# Mutating a minibinder against an archaeal cofactor biosynthesis protein

Target sequence: MKVAAPVAKRGKELLLFPHFGRAPYFAFAEVEEGKVISVEVVENSYKEHEHGRGGGVLGLILSRKPECLVALGMGERAFEQLAEEGVKVYFYPSKEGEMPPFEQAIEAVVSGKLKEATEAVEAEEEHRGHHNRNEE

Starting binder sequence: SGNMSAEEYYDAMMDLKHKGRRNGLSEEQMERIDEKFFEVILAMQKGNPKYKELFEEFKELVERLIAQ

Co-folded model of the target and the binder:
């Protein structure tokens, strides 16, 4: 099973990044028998305000053929495009200003602690400080 | 610079990081850049106004490594 996530790096550590389309990296974990056996990390070179709808970023993700994606939030358009391509989307719970470890998010998906999402959820921390509206 | 929005700071940071890649910085140098990048992002997300000072430190780090 391959699980993708938008991430930032702190040294060797990978942390979930709240803005799906603006993440500096995307990580792809191969999971076998409930264990992560490898992780590929791909740098995001796209200008996010031009591709915030998941255009170039979506192609980057789909080219690795993940079965699942776990994120802190995502816009409705990106969610719909991933769902149409058969990618199961999960949202990891977090507090405003928190970037949970990638490994904990993968564990939550693999163990069945998260339910597959049926609609988009916006990441609130970057958004909440100004207008309290949903936007990607 | 003046009173940039948080989004503008983020875009500038991504541009500087990509510039580091284009200038052929090593993986070790990029790890240092990613560490500082993370510090700025975390401060921005917590609403810590020091993120602007951390941004200047990030910019100086990237520029110094490129100039080597």
């Amino acid at each position: 099973m391959k699980v993708a996530a938008p991430v930032a790096k702190r040294g060797k550590e990978l942390l979930l990044f709240p803005h799906f389309g603006r993440a500096p990296y995307f990580a792809f974990a191969e999971v076998e028998e409930g264990k992560v056996i490898s992780v590929e990390v791909v740098e995001n070179s796209y200008k996010e305000h031009e591709h915030g709808r998941g255009g170039g970023v979506l192609g980057l993700i789909l080219s690795r053929k993940p079965e699942c994606l776990v994120a802190l939030g995502m816009g409705e358009r990106a969610f719909e495009q991933l769902a149409e391509e058969g990618v199961k989307v999960y949202f990891y719970p977090s507090k405003e200003g928190e970037m949970p470890p990638f490994e904990q998010a993968i564990e939550a998906v693999v163990s069945g602690k998260l339910k597959e999402a049926t609609e988009a959820v916006e990441a609130e921390e970057e958004h909440r400080g100004h207008h309290n509206r949903n936007e990607e | 610079s003046g009173n940039m929005s948080a989004e503008e700071y983020y875009d500038a940071m991504m541009d500087l990081k990509h510039k580091g890649r284009r200038n052929g910085l090593s993986e070790e140098q990029m790890e240092r850049i990613d560490e500082k990048f993370f510090e700025v992002i975390l401060a921005m997300q917590k609403g810590n106004p020091k993120y602007k000072e951390l941004f200047e430190e990030f910019k100086e780090l990237v520029e110094r490594l490129i100039a080597q």

The target is a dinitrogenase iron-molybdenum cofactor biosynthesis domain-containing protein from Thermoprotei, and the binder has 68 residues. The site combines the target's hydrophobic L15, F17, P24, Y25 and M99 with its charged K9, R10, R22 and E43. Binder helix 1 runs past target R22 and E43, while helix 2 lies against R10 and M99. All structures and binding effects are computed, not measured.

## 1. Position 14

The first mutation is M to L at position 14 in helix 1, where methionine rests on target P24. Carrying it, the predicted complex appears more stable than the starting one, and this design becomes the current lead.

The binder shifts, and L14 touches target R22 as well as P24. Binder Y10 and D11 gain packing on target H19 and R22, respectively. Branched leucine may fit well between proline and the arginine's hydrocarbon stem.

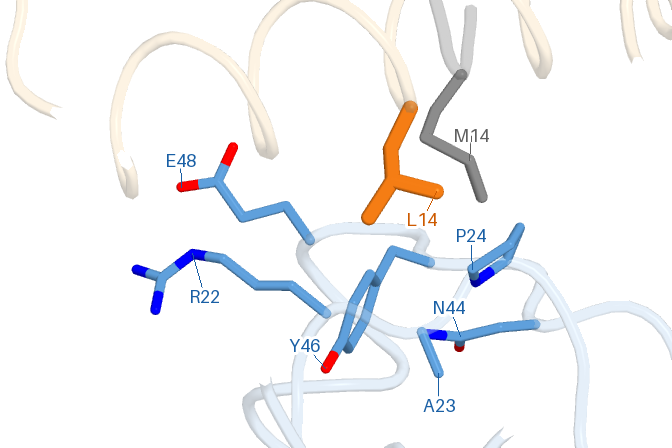
M to L at position 14 near target R22 and P24, with the old side chain gray, the new one orange and target residues blue. The close-ups each come from a single predicted structure, whose polar contacts are dashed; the text goes by what most predictions agree on, which may be fewer bonds.

## 2. Positions 7 and 14

This step combines E to M at position 7 with L to F at position 14. Both old residues lie against target R22, and L14 also meets P24. Predicted affinity stands below that of the current lead.

M7 still touches R22, but F14 trades P24 for target Y46, and binder Y10 loses its packing on R22. The ring may be too bulky, though neither mutation is isolated.

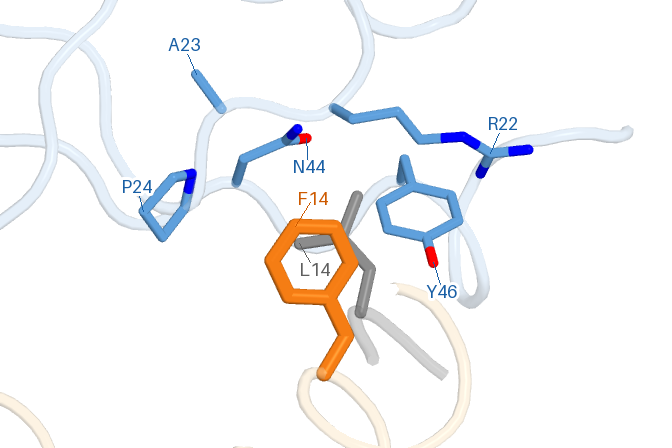
L to F at position 14, with target R22, P24 and Y46.

## 3. Positions 7, 45 and 46

E to M at position 7 is joined in helix 2 by Q to Y at position 45 and K to R at position 46. On the target, E7 touches R22, Q45 touches P18 and G97, and K46 grazes G97. Following these mutations, the target is predicted to be bound far worse than by the current lead.

Y45 additionally reaches target M99, and R46 hydrogen-bonds to the G97 backbone. The binder moves, however, and helix 1 loses packing on target H19 and R22, which may outweigh those gains.

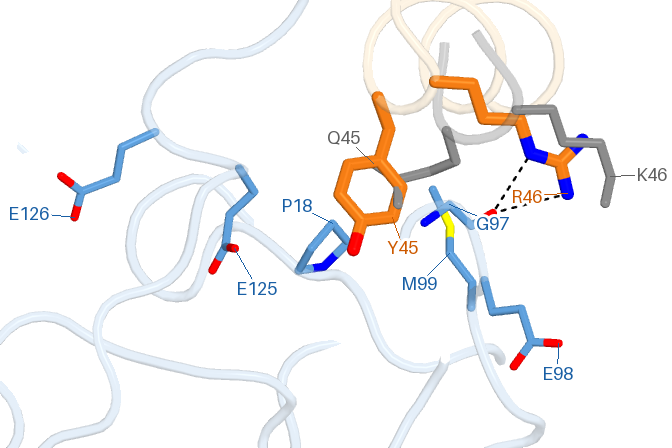
Q to Y at position 45 and K to R at position 46, with target P18, G97 and M99.

## 4. Positions 11, 38 and 46

The mutations are D to N at position 11, F to H at position 38 and K to A at position 46. D11 forms a salt bridge with target R22, F38 sits on target R10, L15 and M99, and K46 skims G97. The modelled complex appears far less stable than the current lead's.

No reliable binding arrangement emerges. Losing the acidic partner of R22 or placing a polar ring on a hydrophobic patch could each be responsible.

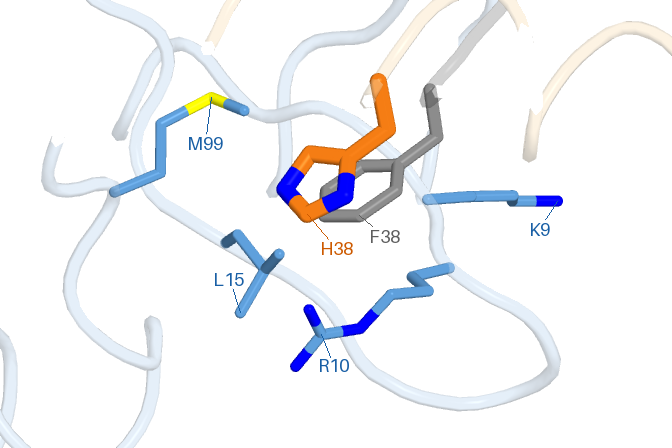
F to H at position 38, with target R10, L15 and M99.

## 5. Positions 37 and 42

Helix 2 receives F to V at position 37 and L to K at position 42. F37 covers target F17 and P24, and L42 leans on M99. Computed affinity falls below that of the current lead.

The binder shifts, and neither new residue keeps a stable hold on the target. Valine is probably too short to replace the ring, and charged lysine is a poor partner for methionine.

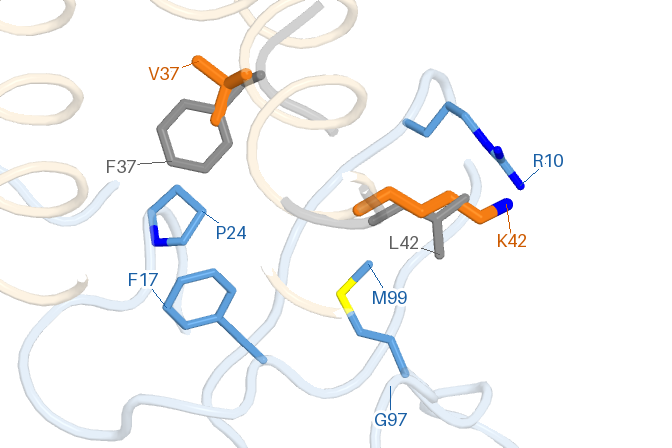
F to V at position 37 and L to K at position 42, with target F17, P24 and M99.

## 6. Position 45

Q to Y at position 45 now appears alone, replacing the glutamine that touches target P18 and G97. Following this mutation, the target is expected to be bound far worse than by the current lead.

Y45 meets target F17, P18 and H127, while the binder moves and helix 1 loses packing on H19, R22 and P24. The large ring seems to disturb the overall fit and could by itself explain step 3.

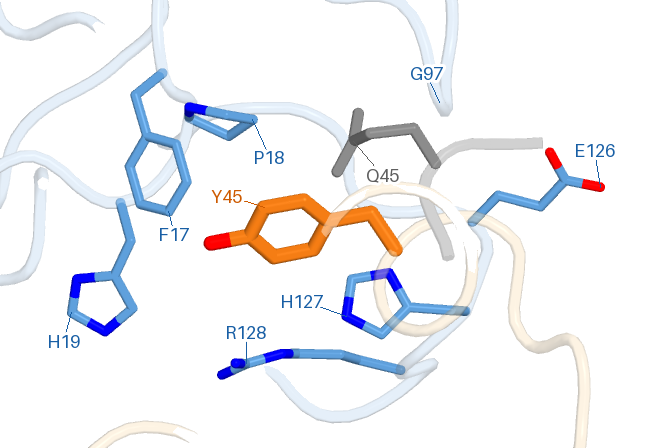
Q to Y at position 45, with target F17, P18, G97 and H127.

## 7. Position 5

S to T at position 5 alters a binder loop residue with no lasting target contact. Carrying it, the predicted complex appears about as stable as that of the current lead, which is retained.

T5 also stays off the target, so its extra methyl group presumably matters little.

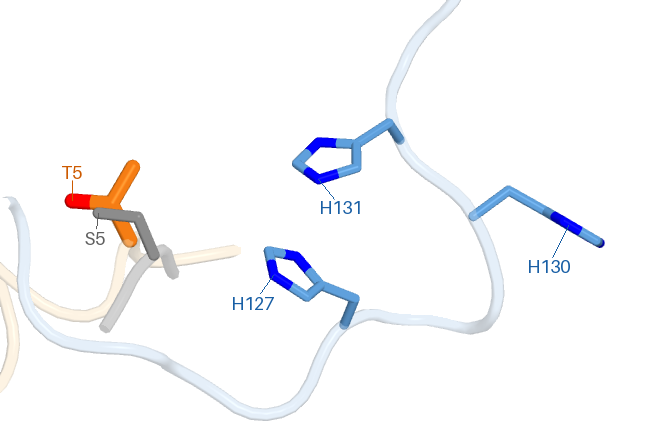
S to T at position 5, with target H127, H130 and H131.

## 8. Positions 21, 34 and 42

This step makes R to L at position 21, D to P at position 34 and L to Q at position 42. R21 pairs with target E43, D34 hydrogen-bonds to target Y25, and L42 touches M99. Predicted affinity stands far below that of the current lead.

The binder cannot be placed with confidence. The new side chains cannot supply the salt bridge or the Y25 hydrogen bond, and proline may also distort helix 2.

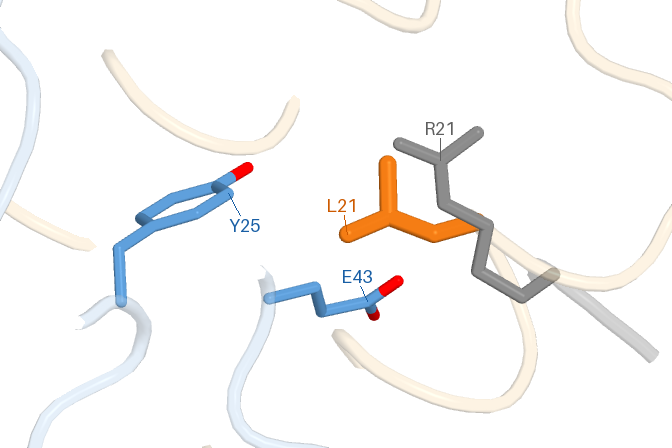
R to L at position 21, with target Y25 and E43.

## 9. Positions 6 and 14

A to K at position 6, which makes no consistent target contact, accompanies L to M at position 14, where leucine touches target R22 and P24. The target is predicted to be bound about as well as by the current lead, which stays in place.

K6 remains free, M14 keeps only P24, and binder D11 loses packing on R22. The contacts do not explain why reversing step 1 has so little effect here.

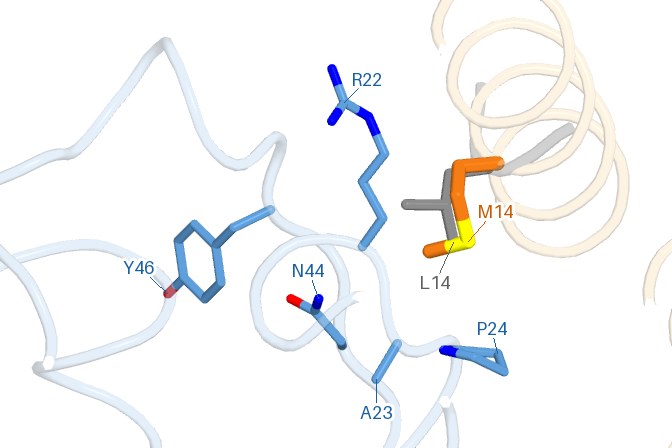
L to M at position 14, with target R22 and P24.

## 10. Positions 11 and 34

The mutations are D to S at position 11 and D to W at position 34. The aspartates provide, respectively, the salt bridge to target R22 and the hydrogen bond to target Y25. Carrying both mutations, the modelled complex appears far less stable than the current lead's.

No dependable structure of the complex results. Serine lacks the charge that complements R22, and tryptophan may crowd Y25.

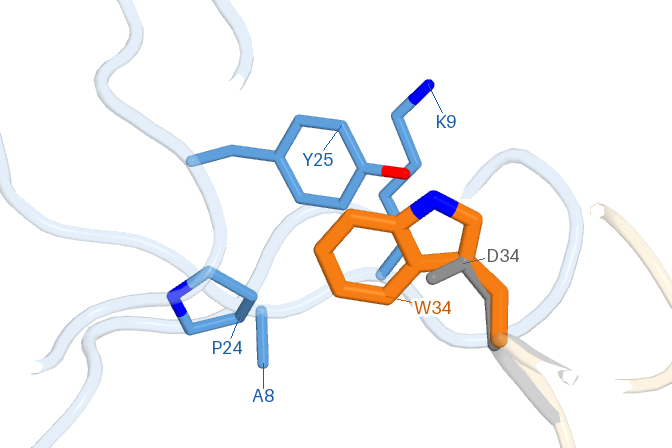
D to W at position 34, overlaid on the earlier design's pose, with target K9, P24 and Y25.

## 11. Positions 7 and 38

E to M at position 7 is paired with F to V at position 38. E7 touches target R22, while F38 touches target R10, L15 and M99. Predicted affinity stands far above that of the current lead, and both mutations are carried forward.

M7 spans target H19 and R22, and V38 keeps R10 and M99. The binder resettles, bringing its K17, D34 and E35 against target P24, K9 and R10, respectively. The smaller valine may let helix 2 sit closer, but neither mutation is tested alone.

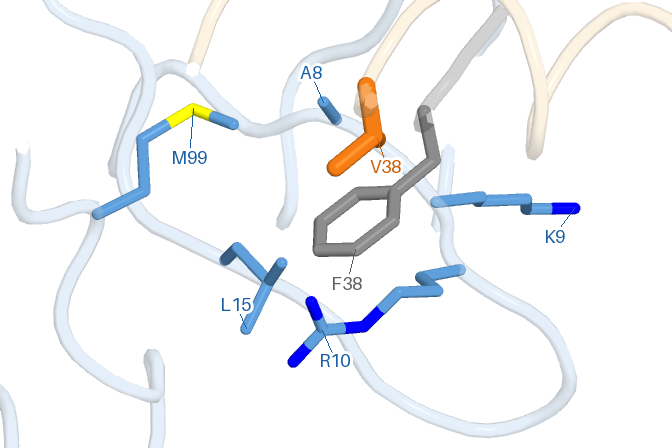
F to V at position 38, with target K9, R10, L15 and M99.

## 12. Positions 37 and 42

This step introduces F to K at position 37 and L to N at position 42, replacing the residues on target F17, P24 and M99. Following these mutations, the target is expected to be bound far worse than by the current lead.

The bound position becomes uncertain. Charged and polar groups probably cannot substitute for nonpolar cover on this patch.

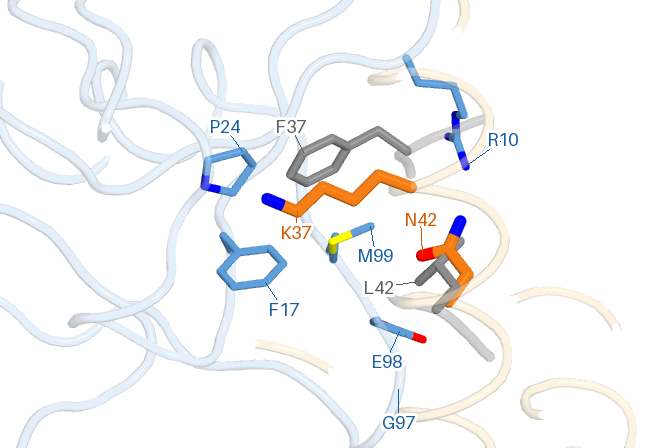
F to K at position 37 and L to N at position 42, with target F17, P24 and M99.

## 13. Positions 7, 37 and 41

The mutations are M to V at position 7, F to D at position 37 and I to L at position 41. On the target, M7 touches H19 and R22, F37 touches F17 and P24, and I41 touches F17, P18 and M99. The predicted complex appears far less stable than the current lead's.

V7 loses H19, L41 loses P18, and D37 only brushes P24. Binder K17 also loses its salt bridge to target E43. An acid in place of the aromatic ring is a plausible main cause.

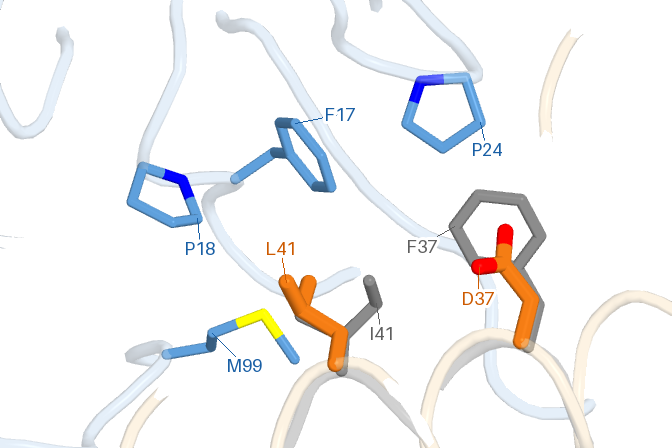
F to D at position 37 and I to L at position 41, with target F17, P18, P24 and M99.

## 14. Positions 34 and 45

D to W at position 34 is combined with Q to Y at position 45. D34 touches target K9 and hydrogen-bonds to Y25, while Q45 meets target P18 and G97. Computed affinity lies far below that of the current lead.

No trustworthy docked structure is obtained. As in steps 6 and 10, bulky aromatics may not fit at these positions.

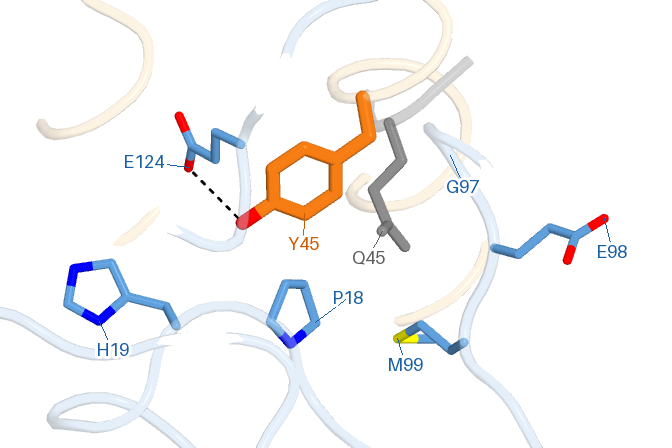
Q to Y at position 45, with target P18, G97 and M99.

## 15. Positions 10, 17 and 46

This step makes Y to L at position 10, K to M at position 17 and K to R at position 46. Y10 lies on target F17, H19 and R22, and K46 on G97. K17 touches target P24, hydrogen-bonds to Y25 and pairs with E43. The target is predicted to be bound better than by the current lead, and all three mutations are kept.

L10 retains the tyrosine's partners, and R46 hydrogen-bonds to the G97 backbone. M17 hardly reaches the target, but binder R21 now hydrogen-bonds to Y25, which may compensate. The individual contributions are unresolved.

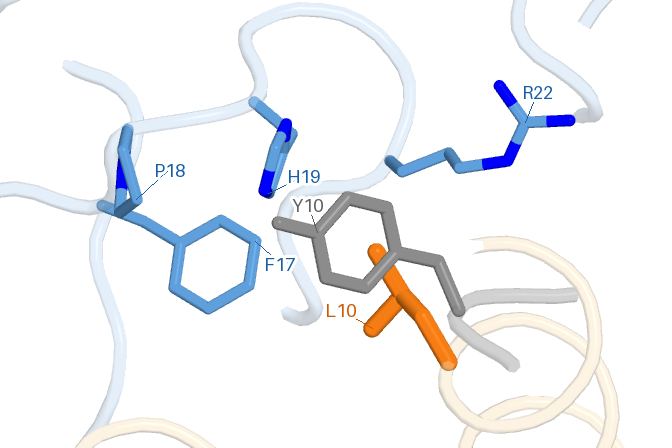
Y to L at position 10, with target F17, H19 and R22.

## 16. Positions 10, 31 and 41

The mutations are L to Q at position 10, E to L at position 31 and I to D at position 41. On the target, L10 touches F17, H19 and R22, E31 touches G11, and I41 touches F17 and M99. Carrying them, the modelled complex appears less stable than the current lead's.

Q10 hydrogen-bonds to H19 but leaves F17, while L31 and D41 keep their predecessors' partners. Placing a charge against F17 and M99 is probably costly.

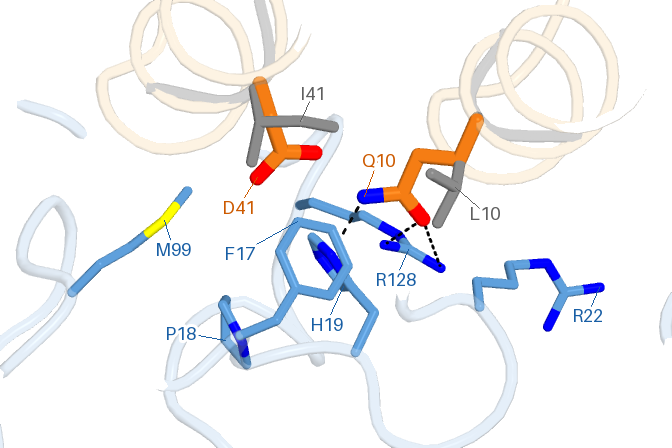
L to Q at position 10 and I to D at position 41, with the old binder overlaid on the new pose near target F17, H19, R22 and M99.

## What the predictions favor

The best design comes from step 15 and is predicted, with a confidently modelled interface, to bind far better than the starting binder. Its new residues are M7, L10, L14, M17, V38 and R46.

Final binder sequence: SGNMSAMEYLDAMLDLMHKGRRNGLSEEQMERIDEKFVEVILAMQRGNPKYKELFEEFKELVERLIAQ

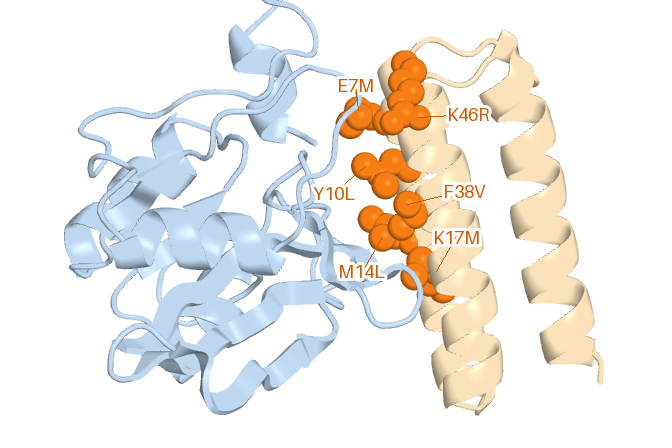
The final complex, with the target pale blue, the binder pale orange and side chains that differ from the start as orange spheres.

The predictions favor a hydrophobic center on helix 2, with binder F37 over target F17 and P24, a compact V38 on L15 and M99, and I41 and L42 against M99. On helix 1, they favor flexible or branched nonpolar residues at positions 7, 10 and 14, along target H19, R22 and P24.

Polar partners complete the interface: binder D11 for target R22, R21 for E43 and Y25, D34 for Y25, and R46 for the G97 backbone. Most of these preferences rest on combined mutations and remain inferences. The predictions argue against tyrosine at position 45, tryptophan or proline at 34, loss of the acid at 11, and charged or polar side chains at 37, 41 and 42.